# Substitutions in an antibody Fv against a DUF1858 protein

Target, a DUF1858 domain-containing protein from Katanobacteria (possibly a single domain of it): MKKKPFVKITKDVNLADLVFKYPDVAEVLLDYGLHCVSCIASGFDTLGIGAKMHGMSDSEIDEMMGRVNEFIEYGE

Starting Fv: VH: EVQLVESGGGLVKPGGSLRLSCAASGFSIENSQLSWVRQTPEKRLEWVATILPLVDKTYFPDSVQGRFTISRDNAKNSLYLQMNSLRAEDTAVYYCARHLITRLMNDIDSWGQGTTVTVSS VL: DIVMTQTPLSLSVTPGQPASISCKSSQSLVYKFLSKLLNWYLQKPGQSPQLLIYLVSKRFSGVPDRFSGSGSGTDFTLKISRVEAEDVGVYYCLQKLQGRRTFGGGTKVEIK

Computed backbone of the complex, before any changes:
Amino acid sequence: MKKKPFVKITKDVNLADLVFKYPDVAEVLLDYGLHCVSCIASGFDTLGIGAKMHGMSDSEIDEMMGRVNEFIEYGE
Amino acid sequence: EVQLVESGGGLVKPGGSLRLSCAASGFSIENSQLSWVRQTPEKRLEWVATILPLVDKTYFPDSVQGRFTISRDNAKNSLYLQMNSLRAEDTAVYYCARHLITRLMNDIDSWGQGTTVTVSS
Amino acid sequence: DIVMTQTPLSLSVTPGQPASISCKSSQSLVYKFLSKLLNWYLQKPGQSPQLLIYLVSKRFSGVPDRFSGSGSGTDFTLKISRVEAEDVGVYYCLQKLQGRRTFGGGTKVEIK
């Protein structure tokens, strides 16, 4: 399996850009109750801001970012 | 009350096709993550398809990839599974299932009663 | 797709005795976060499967505290501290990885 180039994603990432570049991340966000279409429609600019507005703690956000980065780094 | 009713099962020869339907009530198909799961005669559970809410992003296991497609009709509040190039190992009871999505959880919590598909010569 | 190996295939338990069910994943050990998407389901006779445990160890709403889940990496365990008659049925683990889902082969629990 060929390794893909990878730059770690932070919570400051633009939510629309993240889902556009990595559409499969959408389910990782759903695991935390974040509907990417609804968050974008609500005007949240970054993943971290959207997560906080949905009541996620800093530790929950850190775990979510871990899942996002693993999904991207080790995906097929 | 959440309700899922599957239909469209039957007997089909290998290589044939079937389309399963799932009529939903008590919730919106468009806003829901939905799956098809089958149970074989040996009582194994096998996930066969998922569709994400609001978008048509879909996922399949290797065993059915390229042969099955999942879709929804928001106007009819219904989910579909199109099964092509059917094989004997596709014989199973097929369940339509809804995911419960909360802040910390996205897991199947509601199942229909199932529809039986038999693939036999 | 990953393979989930579940043991034992069946378990015959005297009421009030503990039971333990193992589930082992073929997934890569590099996953620190994604490996936690591990659920347990119970299918009672004549019923649809019902969720017992999610995220390895979290009990779903209404699930009695005699059920507990544990594990990490590739090895996961469901324990029933004292088996009751209503606990009979087939238990399945499920792991979600990279958008794909794999059930274990099932463990039938019976009262002897």
């Amino acid at each position: 399996m060929k390794k893909k180039p990878f730059v770690k994603i932070t919570k400051d990432v633009n939510l629309a850009d993240l889902v556009f570049k990595y559409p499969d991340v959408a389910e990782v966000l759903l695991d935390y109750g974040l509907h990417c279409v609804s968050c974008i429609a609500s005007g949240f600019d970054t993943l971290g801001i959207g997560a906080k507005m949905h009541g996620m703690s800093d530790s929950e956000i850190d775990e979510m970012m871990g899942r996002v980065n693993e999904f991207i780094e080790y995906g097929e | 009350e959440v309700q899922l009713v599957e239909s469209g099962g039957g007997l089909v020869k290998p290589g044939g096709s079937l389309r399963l339907s799932c009529a939903a009530s008590g919730f919106s198909i468009e806003n829901s993550q939905l799956s098809w799961v089958r149970q074989t005669p040996e009582k194994r559970l096998e996930w066969v398809a998922t569709i994400l809410p609001l978008v048509d992003k879909t996922y399949f296991p290797d065993s059915v990839q390229g042969r099955f497609t999942i879709s929804r009709d928001n106007a009819k509040n219904s989910l579909y599974l199109q099964m092509n190039s059917l094989r004997a190992e596709d014989t199973a009871v097929y369940y339509c299932a809804r995911h419960l999505i909360t802040r910390l959880m996205n897991d199947i919590d509601s199942w229909g009663q199932g529809t039986t598909v038999t693939v036999s010569s | 797709d990953i393979v989930m190996t579940q043991t034992p295939l069946s378990l015959s338990v005297t009421p009030g005795q503990p039971a333990s069910i193992s589930c082992k994943s073929s997934q890569s050990l590099v996953y620190k976060f994604l490996s936690k998407l591990l659920n347990w389901y119970l299918q009672k006779p004549g019923q649809s499967p019902q969720l017992l445990i999610y995220l390895v160890s979290k009990r779903f709403s209404g699930v009695p505290d005699r059920f507990s889940g544990s594990g990490s990496g590739t090895d996961f365990t469901l324990k029933i501290s004292r088996v009751e008659a209503e606990d009979v049925g087939v238990y399945y683990c499920l792991q979600k990885l990279q958008g794909r889902r794999t059930f274990g082969g099932g463990t039938k629990v019976e009262i002897k």

The site was largely helical and acidic. Target Asp24, Glu27 and Asp31 flanked the nonpolar Leu30, facing the VH loops and CDR-L3. A second helical stretch, including Arg67, Glu70, Phe71 and Tyr74, lay mainly against CDR-L1.

Antibody residues are marked VH or VL and numbered sequentially along each chain; unmarked residues are the target's. Nothing here was made or assayed: all structures and binding effects are computed. Each round was compared with the working design, the best up to that point.

## CDR-L1 and the contacts around Asp24 and Glu27

Round 1 combined VL Phe33Trp with VL Arg101Leu. The phenylalanine lay against Glu63, Gly66, Arg67 and Glu70, with its backbone hydrogen-bonded to Glu70, while the arginine formed a salt bridge with Glu27. Predicted binding was far weaker, and the variant could not be placed reliably. The larger ring or the loss of the charge pair could have been responsible.

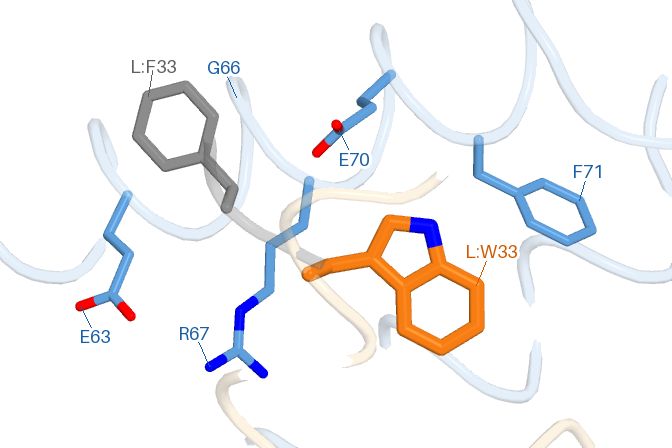
VL Phe33Trp near Gly66, Arg67 and Glu70, with the old side chain gray, the new one orange and target residues blue. Only one of the repeated predictions is pictured each time, with dashes for its possible hydrogen bonds; the text goes by what most predictions agree on, which may be fewer bonds.

Round 2 changed the same ring alone, with VL Phe33Tyr. Predicted binding was about the same, so the starting Fv remained the working design. Tyrosine kept the phenylalanine's contacts, and its hydroxyl apparently found no useful partner.

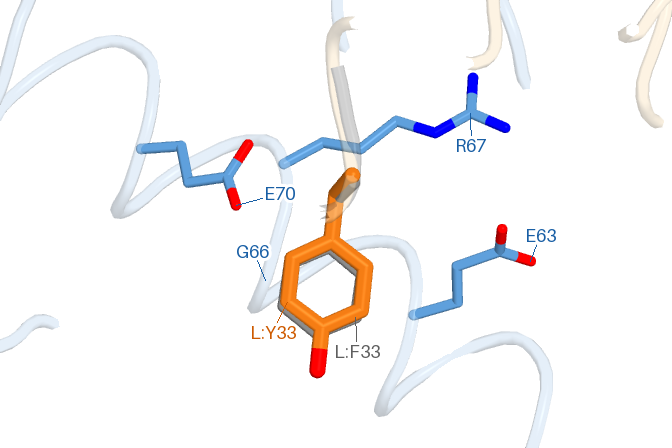
VL Phe33Tyr with Glu63, Gly66, Arg67 and Glu70.

In round 3, VH Lys57Phe replaced a salt-bridge partner of Asp24, and VL Leu55Met altered a residue that only grazed Arg67. The pair weakened predicted binding and left the pose uncertain. Phenylalanine cannot balance a carboxylate's charge, a plausible cost, though the methionine may have contributed.

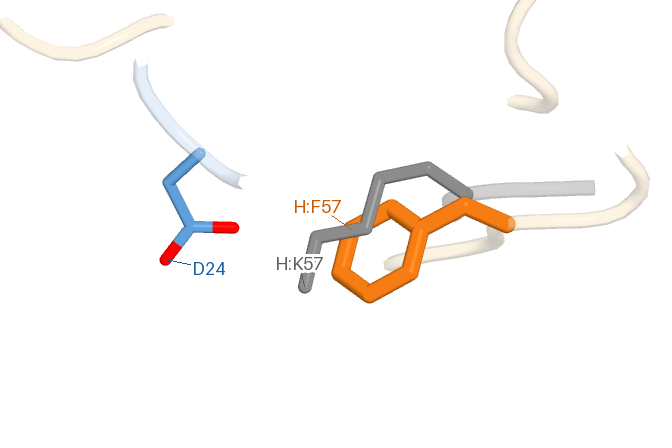
VH Lys57Phe near Asp24, overlaid on the earlier pose.

Round 4 tested VH Pro53Leu, at a CDR-H2 proline resting on Leu30. Predicted binding was weaker, with no dependable pose. Leucine is also nonpolar, so the proline's compact shape or its restraint of the backbone probably mattered.

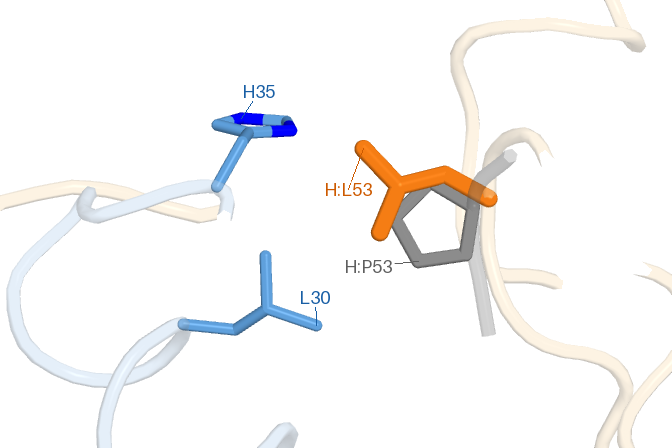
VH Pro53Leu near Leu30 and His35, overlaid on the earlier pose.

VL Lys32Glu, in round 5, reversed the charge of a residue that bonded to Glu70 through its backbone. Much weaker binding was predicted, and no clear pose emerged. Glutamate offers the same backbone, but its side chain may have been repelled by the acidic surface.

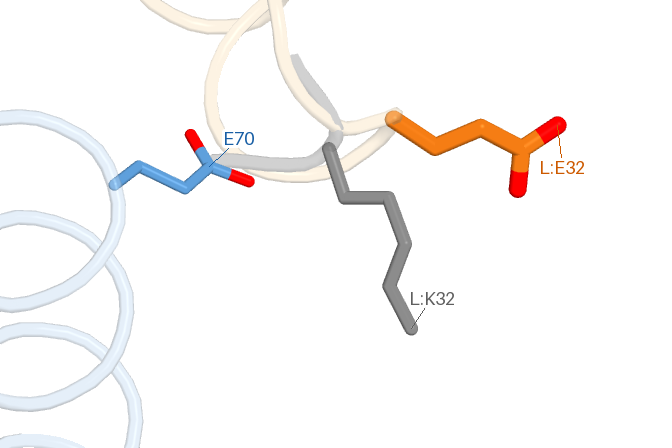
VL Lys32Glu near Glu70, overlaid on the earlier pose.

Round 6 paired VH Tyr59Thr with VL Val30Leu. The tyrosine was hydrogen-bonded to Asp24, and the valine sat against Tyr74. Predicted binding hardly moved, and neither substitution was kept. The threonine made no consistent contact, the leucine only brushed Tyr74, and VH Lys57 picked up Pro23. The tyrosine's bond therefore seemed dispensable, at least in this combination.

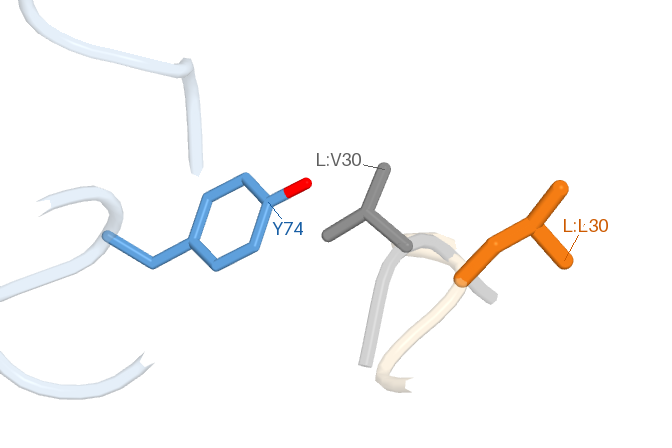
VL Val30Leu with Tyr74.

Round 7 replaced that Asp24 partner again, with VH Tyr59Arg, and added VL Gly99Lys at a glycine in marginal contact with Glu27 and Phe71. This variant was predicted to bind far more weakly and had no trustworthy pose. Positive charge might seem to suit an acidic site, but either long side chain could have lacked room, and the CDR-L3 backbone may have depended on glycine.

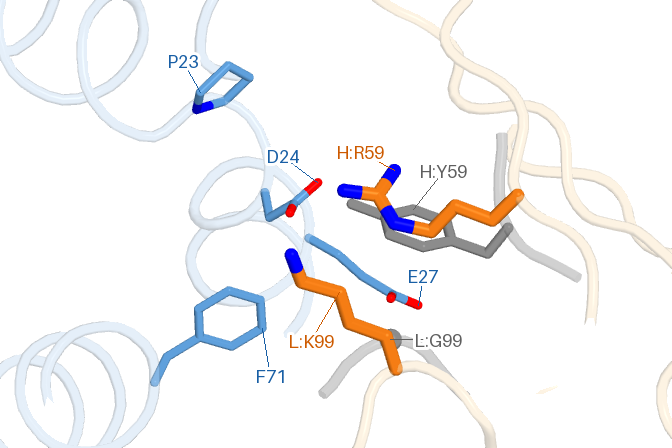
VH Tyr59Arg and VL Gly99Lys near Pro23, Asp24, Glu27 and Phe71, overlaid on the earlier pose.

## The surroundings of Glu27 and Arg67

Round 8 brought together VH Gln33Arg, at a hydrogen-bond partner of Glu27, and VL Leu55Trp, at the fringe of Arg67. Predicted binding became much weaker, and the arrangement of the complex was unresolved. Glu27 already paired with VL Lys96 and VL Arg101, so another cation may have crowded it. The bulky tryptophan was also a possible cause.

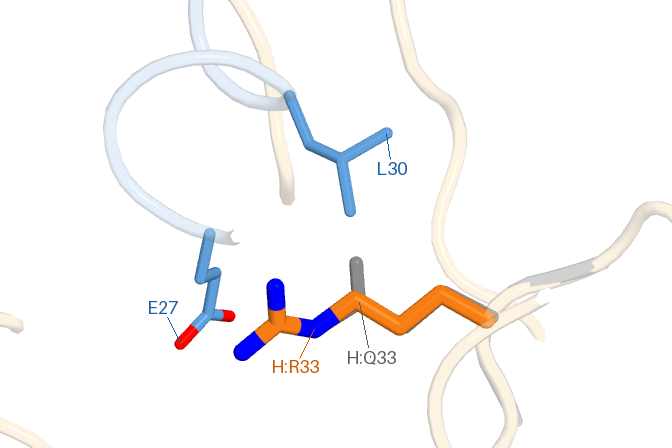
VH Gln33Arg near Glu27 and Leu30, overlaid on the earlier pose.

Round 9 made VL Leu55Arg alone, at the leucine that skimmed Arg67. The prediction was for weaker binding, without a settled pose. Repulsion from Arg67 was possible, but the neutral methionine and tryptophan had also appeared in weaker variants, so fit may have mattered too.

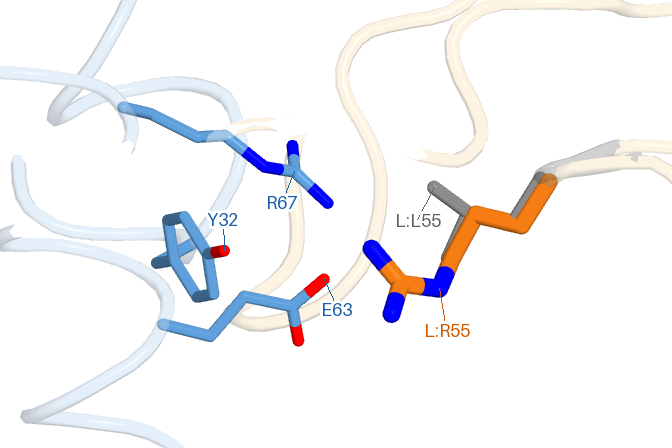
VL Leu55Arg near Tyr32, Glu63 and Arg67, overlaid on the earlier pose.

VL Leu34Phe and VL Gly99Ser made up round 10. The leucine nestled among Arg67, Glu70 and Phe71 and bonded to Glu70 through its backbone; the glycine lay at the edge of Glu27 and Phe71. Together they left predicted binding far weaker and the pose undefined. A rigid ring may not have fitted the leucine's space, or even serine may have disturbed CDR-L3.

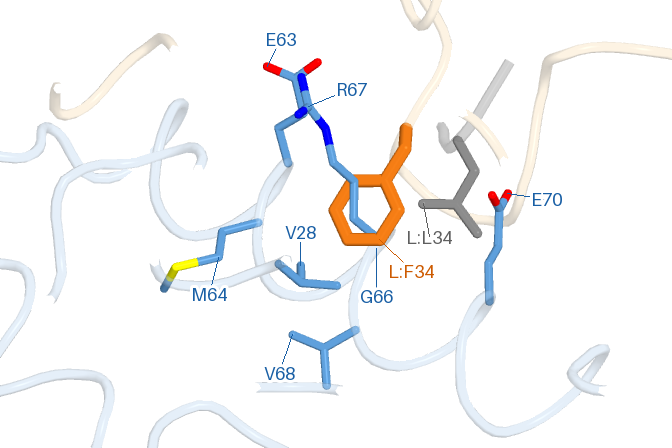
VL Leu34Phe near Val28, Arg67, Val68 and Glu70, overlaid on the earlier pose.

Round 11 combined VL Phe33Leu, at the ring spanning Glu63, Gly66, Arg67 and Glu70, with VL Lys96Arg, at a lysine salt-bridged to Glu27 and Asp31. Predicted binding was far stronger, and this variant became the working design.

The leucine gave up Glu63 but retained the other contacts, including the backbone bond. The arginine kept the salt bridges and also pressed against Glu27. Elsewhere, VH Pro53 and VH Leu54 reached His35, VH Tyr59 shifted its bond to the backbone of Asp24, and VL Leu37 left Arg67. Arginine's broad, flat tip may have spanned the acids better, and leucine may have let CDR-L1 sit more comfortably, but their contributions could not be separated.

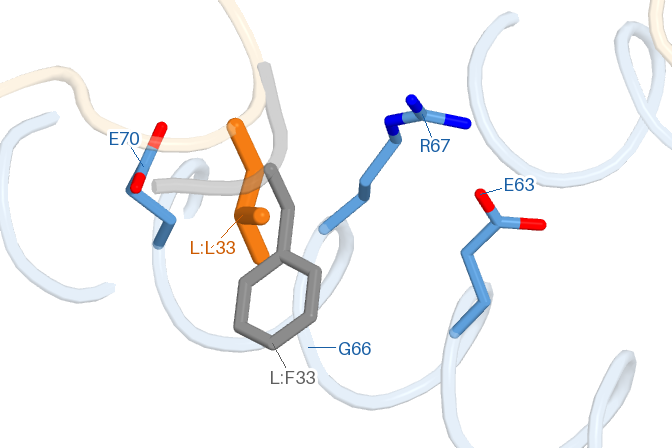
VL Phe33Leu with Glu63, Gly66, Arg67 and Glu70.

## CDR-H2 and the tip of CDR-L1

Round 12 introduced VH Tyr59Pro and VL Leu33Ala. The tyrosine now touched Glu27 as well as the Asp24 backbone, and the leucine covered Gly66, Arg67 and Glu70. Weaker binding was predicted. Proline made no lasting contact, while alanine touched only Arg67, to which its backbone bond had moved. VH Pro53 and VH Leu54 lost His35, the latter sliding to Cys36 and Val37. Alanine may have been too small, or proline may have distorted the backbone, since threonine had been tolerated there.

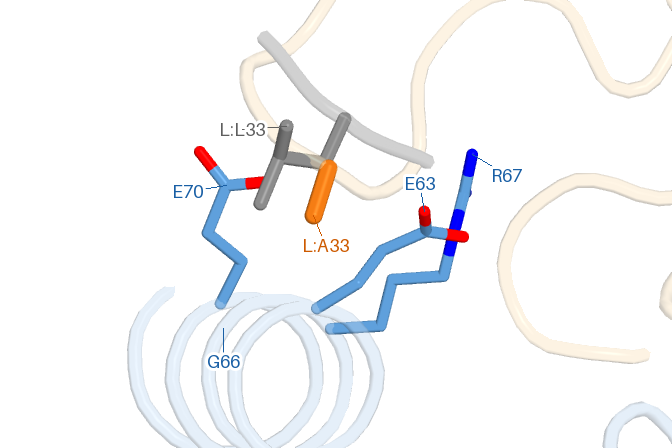
VL Leu33Ala with Glu63, Gly66, Arg67 and Glu70.

In round 13, VH Leu52Thr shortened a side chain lying on Ala26 and Glu27, and VL Leu34Tyr put a ring among Arg67, Glu70 and Phe71. Binding was predicted to be much weaker, with no credible pose. This echoed the earlier ring at VL position 34, though reduced nonpolar contact in CDR-H2 could also explain it.

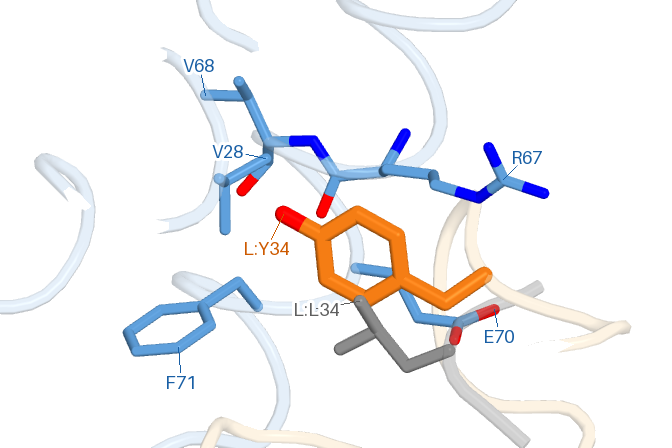
VL Leu34Tyr near Val28, Arg67, Glu70 and Phe71, overlaid on the earlier pose.

Round 14 tried VH Leu54Asn, where the leucine leaned on His35. Predicted binding weakened. The asparagine touched Val37 instead, and VH Tyr59 lost its hold on Asp24 and Glu27. A polar amide probably suited this patch less well than leucine, allowing the loop to shift.

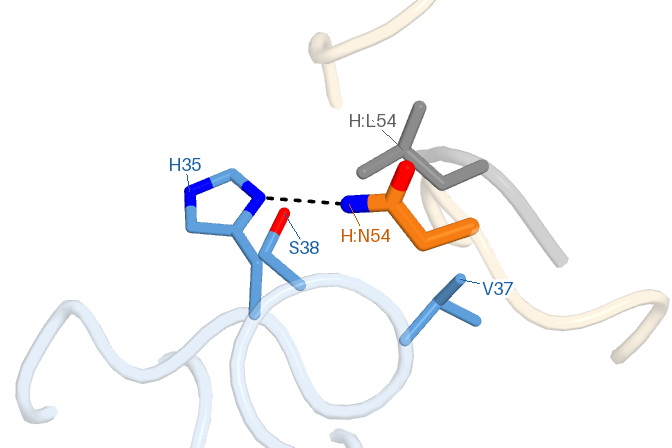
VH Leu54Asn with His35, Val37 and Ser38.

Round 15 placed charges at two familiar positions: VL Leu34Arg, among Arg67, Glu70 and Phe71, and VL Gly99Asp, bordering Glu27 and Phe71. The result was far weaker predicted binding and no reliable pose. Each charge would have sat near a like one, Arg67 or Glu27. However, uncharged replacements had also appeared in much weaker variants, so shape was possibly the shared constraint.

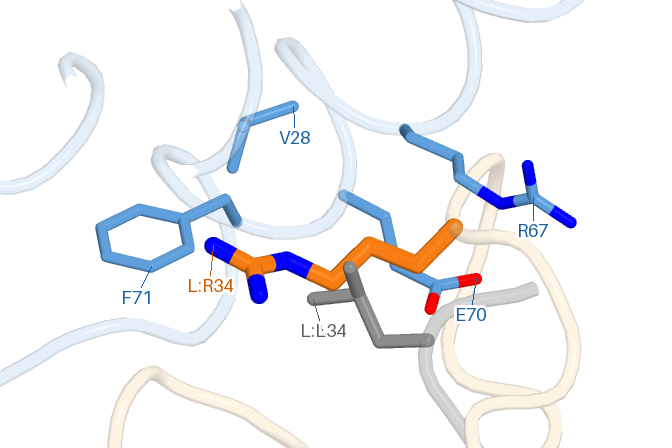
VL Leu34Arg near Val28, Arg67, Glu70 and Phe71, overlaid on the earlier pose.

## Around Asp31, Glu70 and Val37

VH Leu104Gly, in round 16, removed a CDR-H3 side chain that rested against Tyr32, at a residue bonded to Asp31 backbone to backbone. Predicted binding was stronger, and the substitution joined the working design.

Glycine preserved that bond and added one from its backbone to Arg67, while VH Ile101 gained contact with Asp31. These changes apparently outweighed VH Arg103 losing Tyr32 and His54, and VL Arg96 coming close to the like-charged Arg67. Without the side chain, the loop could probably approach more closely.

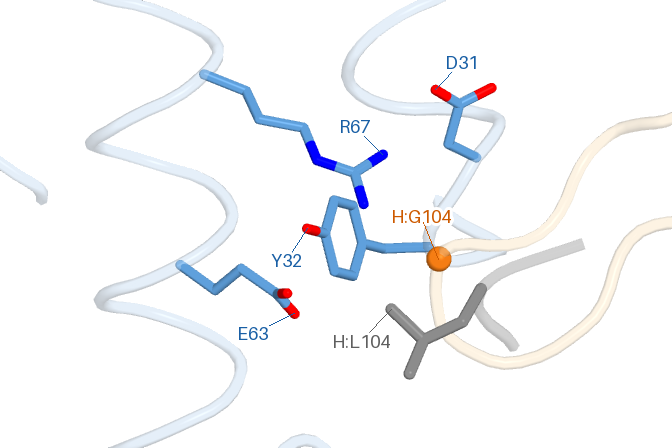
VH Leu104Gly with Asp31, Tyr32, Glu63 and Arg67.

Round 17 paired VL Lys32Met, at the lysine whose backbone held Glu70, with VL Arg96Lys, reverting the arginine that lay against Glu27 and bridged it and Asp31. Predicted binding was far weaker. The Glu70 bond and the salt bridges survived, but lysine lacked arginine's close fit against Glu27, and VL Gln98 lost a bond to the Phe71 backbone. This was consistent with a role for the arginine, though removing the charge at VL position 32 could also have been costly.

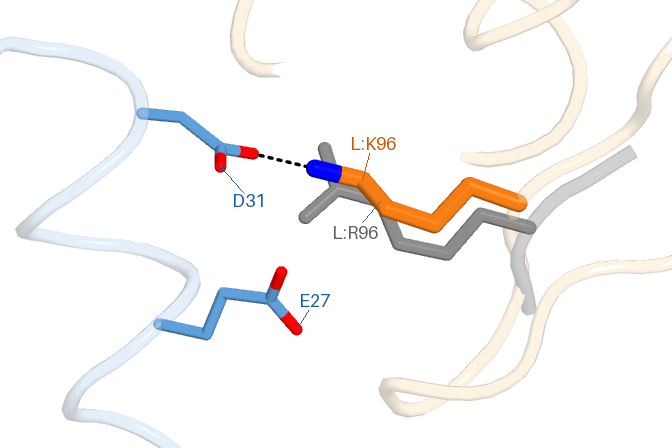
VL Arg96Lys with Glu27 and Asp31.

Round 18 combined VH Val55Phe, at a valine touching Val37, with VL Lys32Arg, at the same backbone partner of Glu70. Much weaker binding was predicted. Arginine retained the charge and the bond, so the contacts revealed no cost there. Phenylalanine left Val37 and only brushed Ile40, suggesting a poor fit, although it was never tested alone.

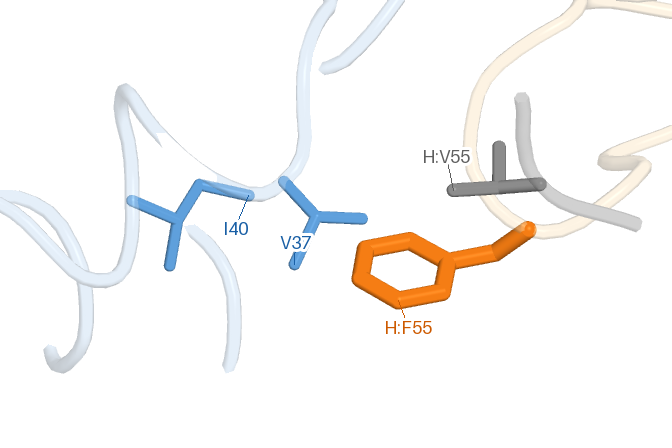
VH Val55Phe with Val37 and Ile40.

## The resulting interface

The best design overall came from round 16 and carried VL Phe33Leu, VL Lys96Arg and VH Leu104Gly: VH: EVQLVESGGGLVKPGGSLRLSCAASGFSIENSQLSWVRQTPEKRLEWVATILPLVDKTYFPDSVQGRFTISRDNAKNSLYLQMNSLRAEDTAVYYCARHLITRGMNDIDSWGQGTTVTVSS VL: DIVMTQTPLSLSVTPGQPASISCKSSQSLVYKLLSKLLNWYLQKPGQSPQLLIYLVSKRFSGVPDRFSGSGSGTDFTLKISRVEAEDVGVYYCLQRLQGRRTFGGGTKVEIK

Its predicted binding was far stronger than that of the starting Fv, and the modelled interface was moderately confident.

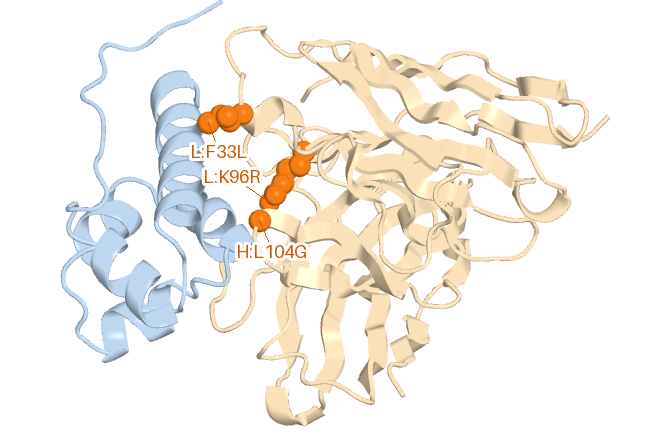
The final complex, with the target pale blue, the Fv pale orange and side chains that differ from the start as orange spheres.

At the acidic patch, the predictions favored well-placed cations: VL Arg96 across Glu27 and Asp31, VL Arg101 at Glu27 and VH Lys57 at Asp24, with VH Gln33 as a neutral partner for Glu27. Along Leu30, His35 and Val37, they favored the modest nonpolar side chains of VH Leu52, Pro53, Leu54 and Val55. In CDR-H3, they favored glycine at VH position 104, whose backbone bonded to Asp31 and Arg67.

Glu70 was held by the backbone of VL Lys32, Leu33 and Leu34. The leucines covered the neighboring helix surface, and lysine was preferred at VL position 32, for reasons the contacts did not settle.

The clearest things to avoid, each predicted to weaken binding on its own, were glutamate at VL position 32, arginine at VL position 55, leucine at VH position 53 and asparagine at VH position 54. Paired substitutions also argued, less directly, against enlarging VL Leu34 or VH Val55, replacing VL Gly99, or adding further cations around Asp24 and Glu27.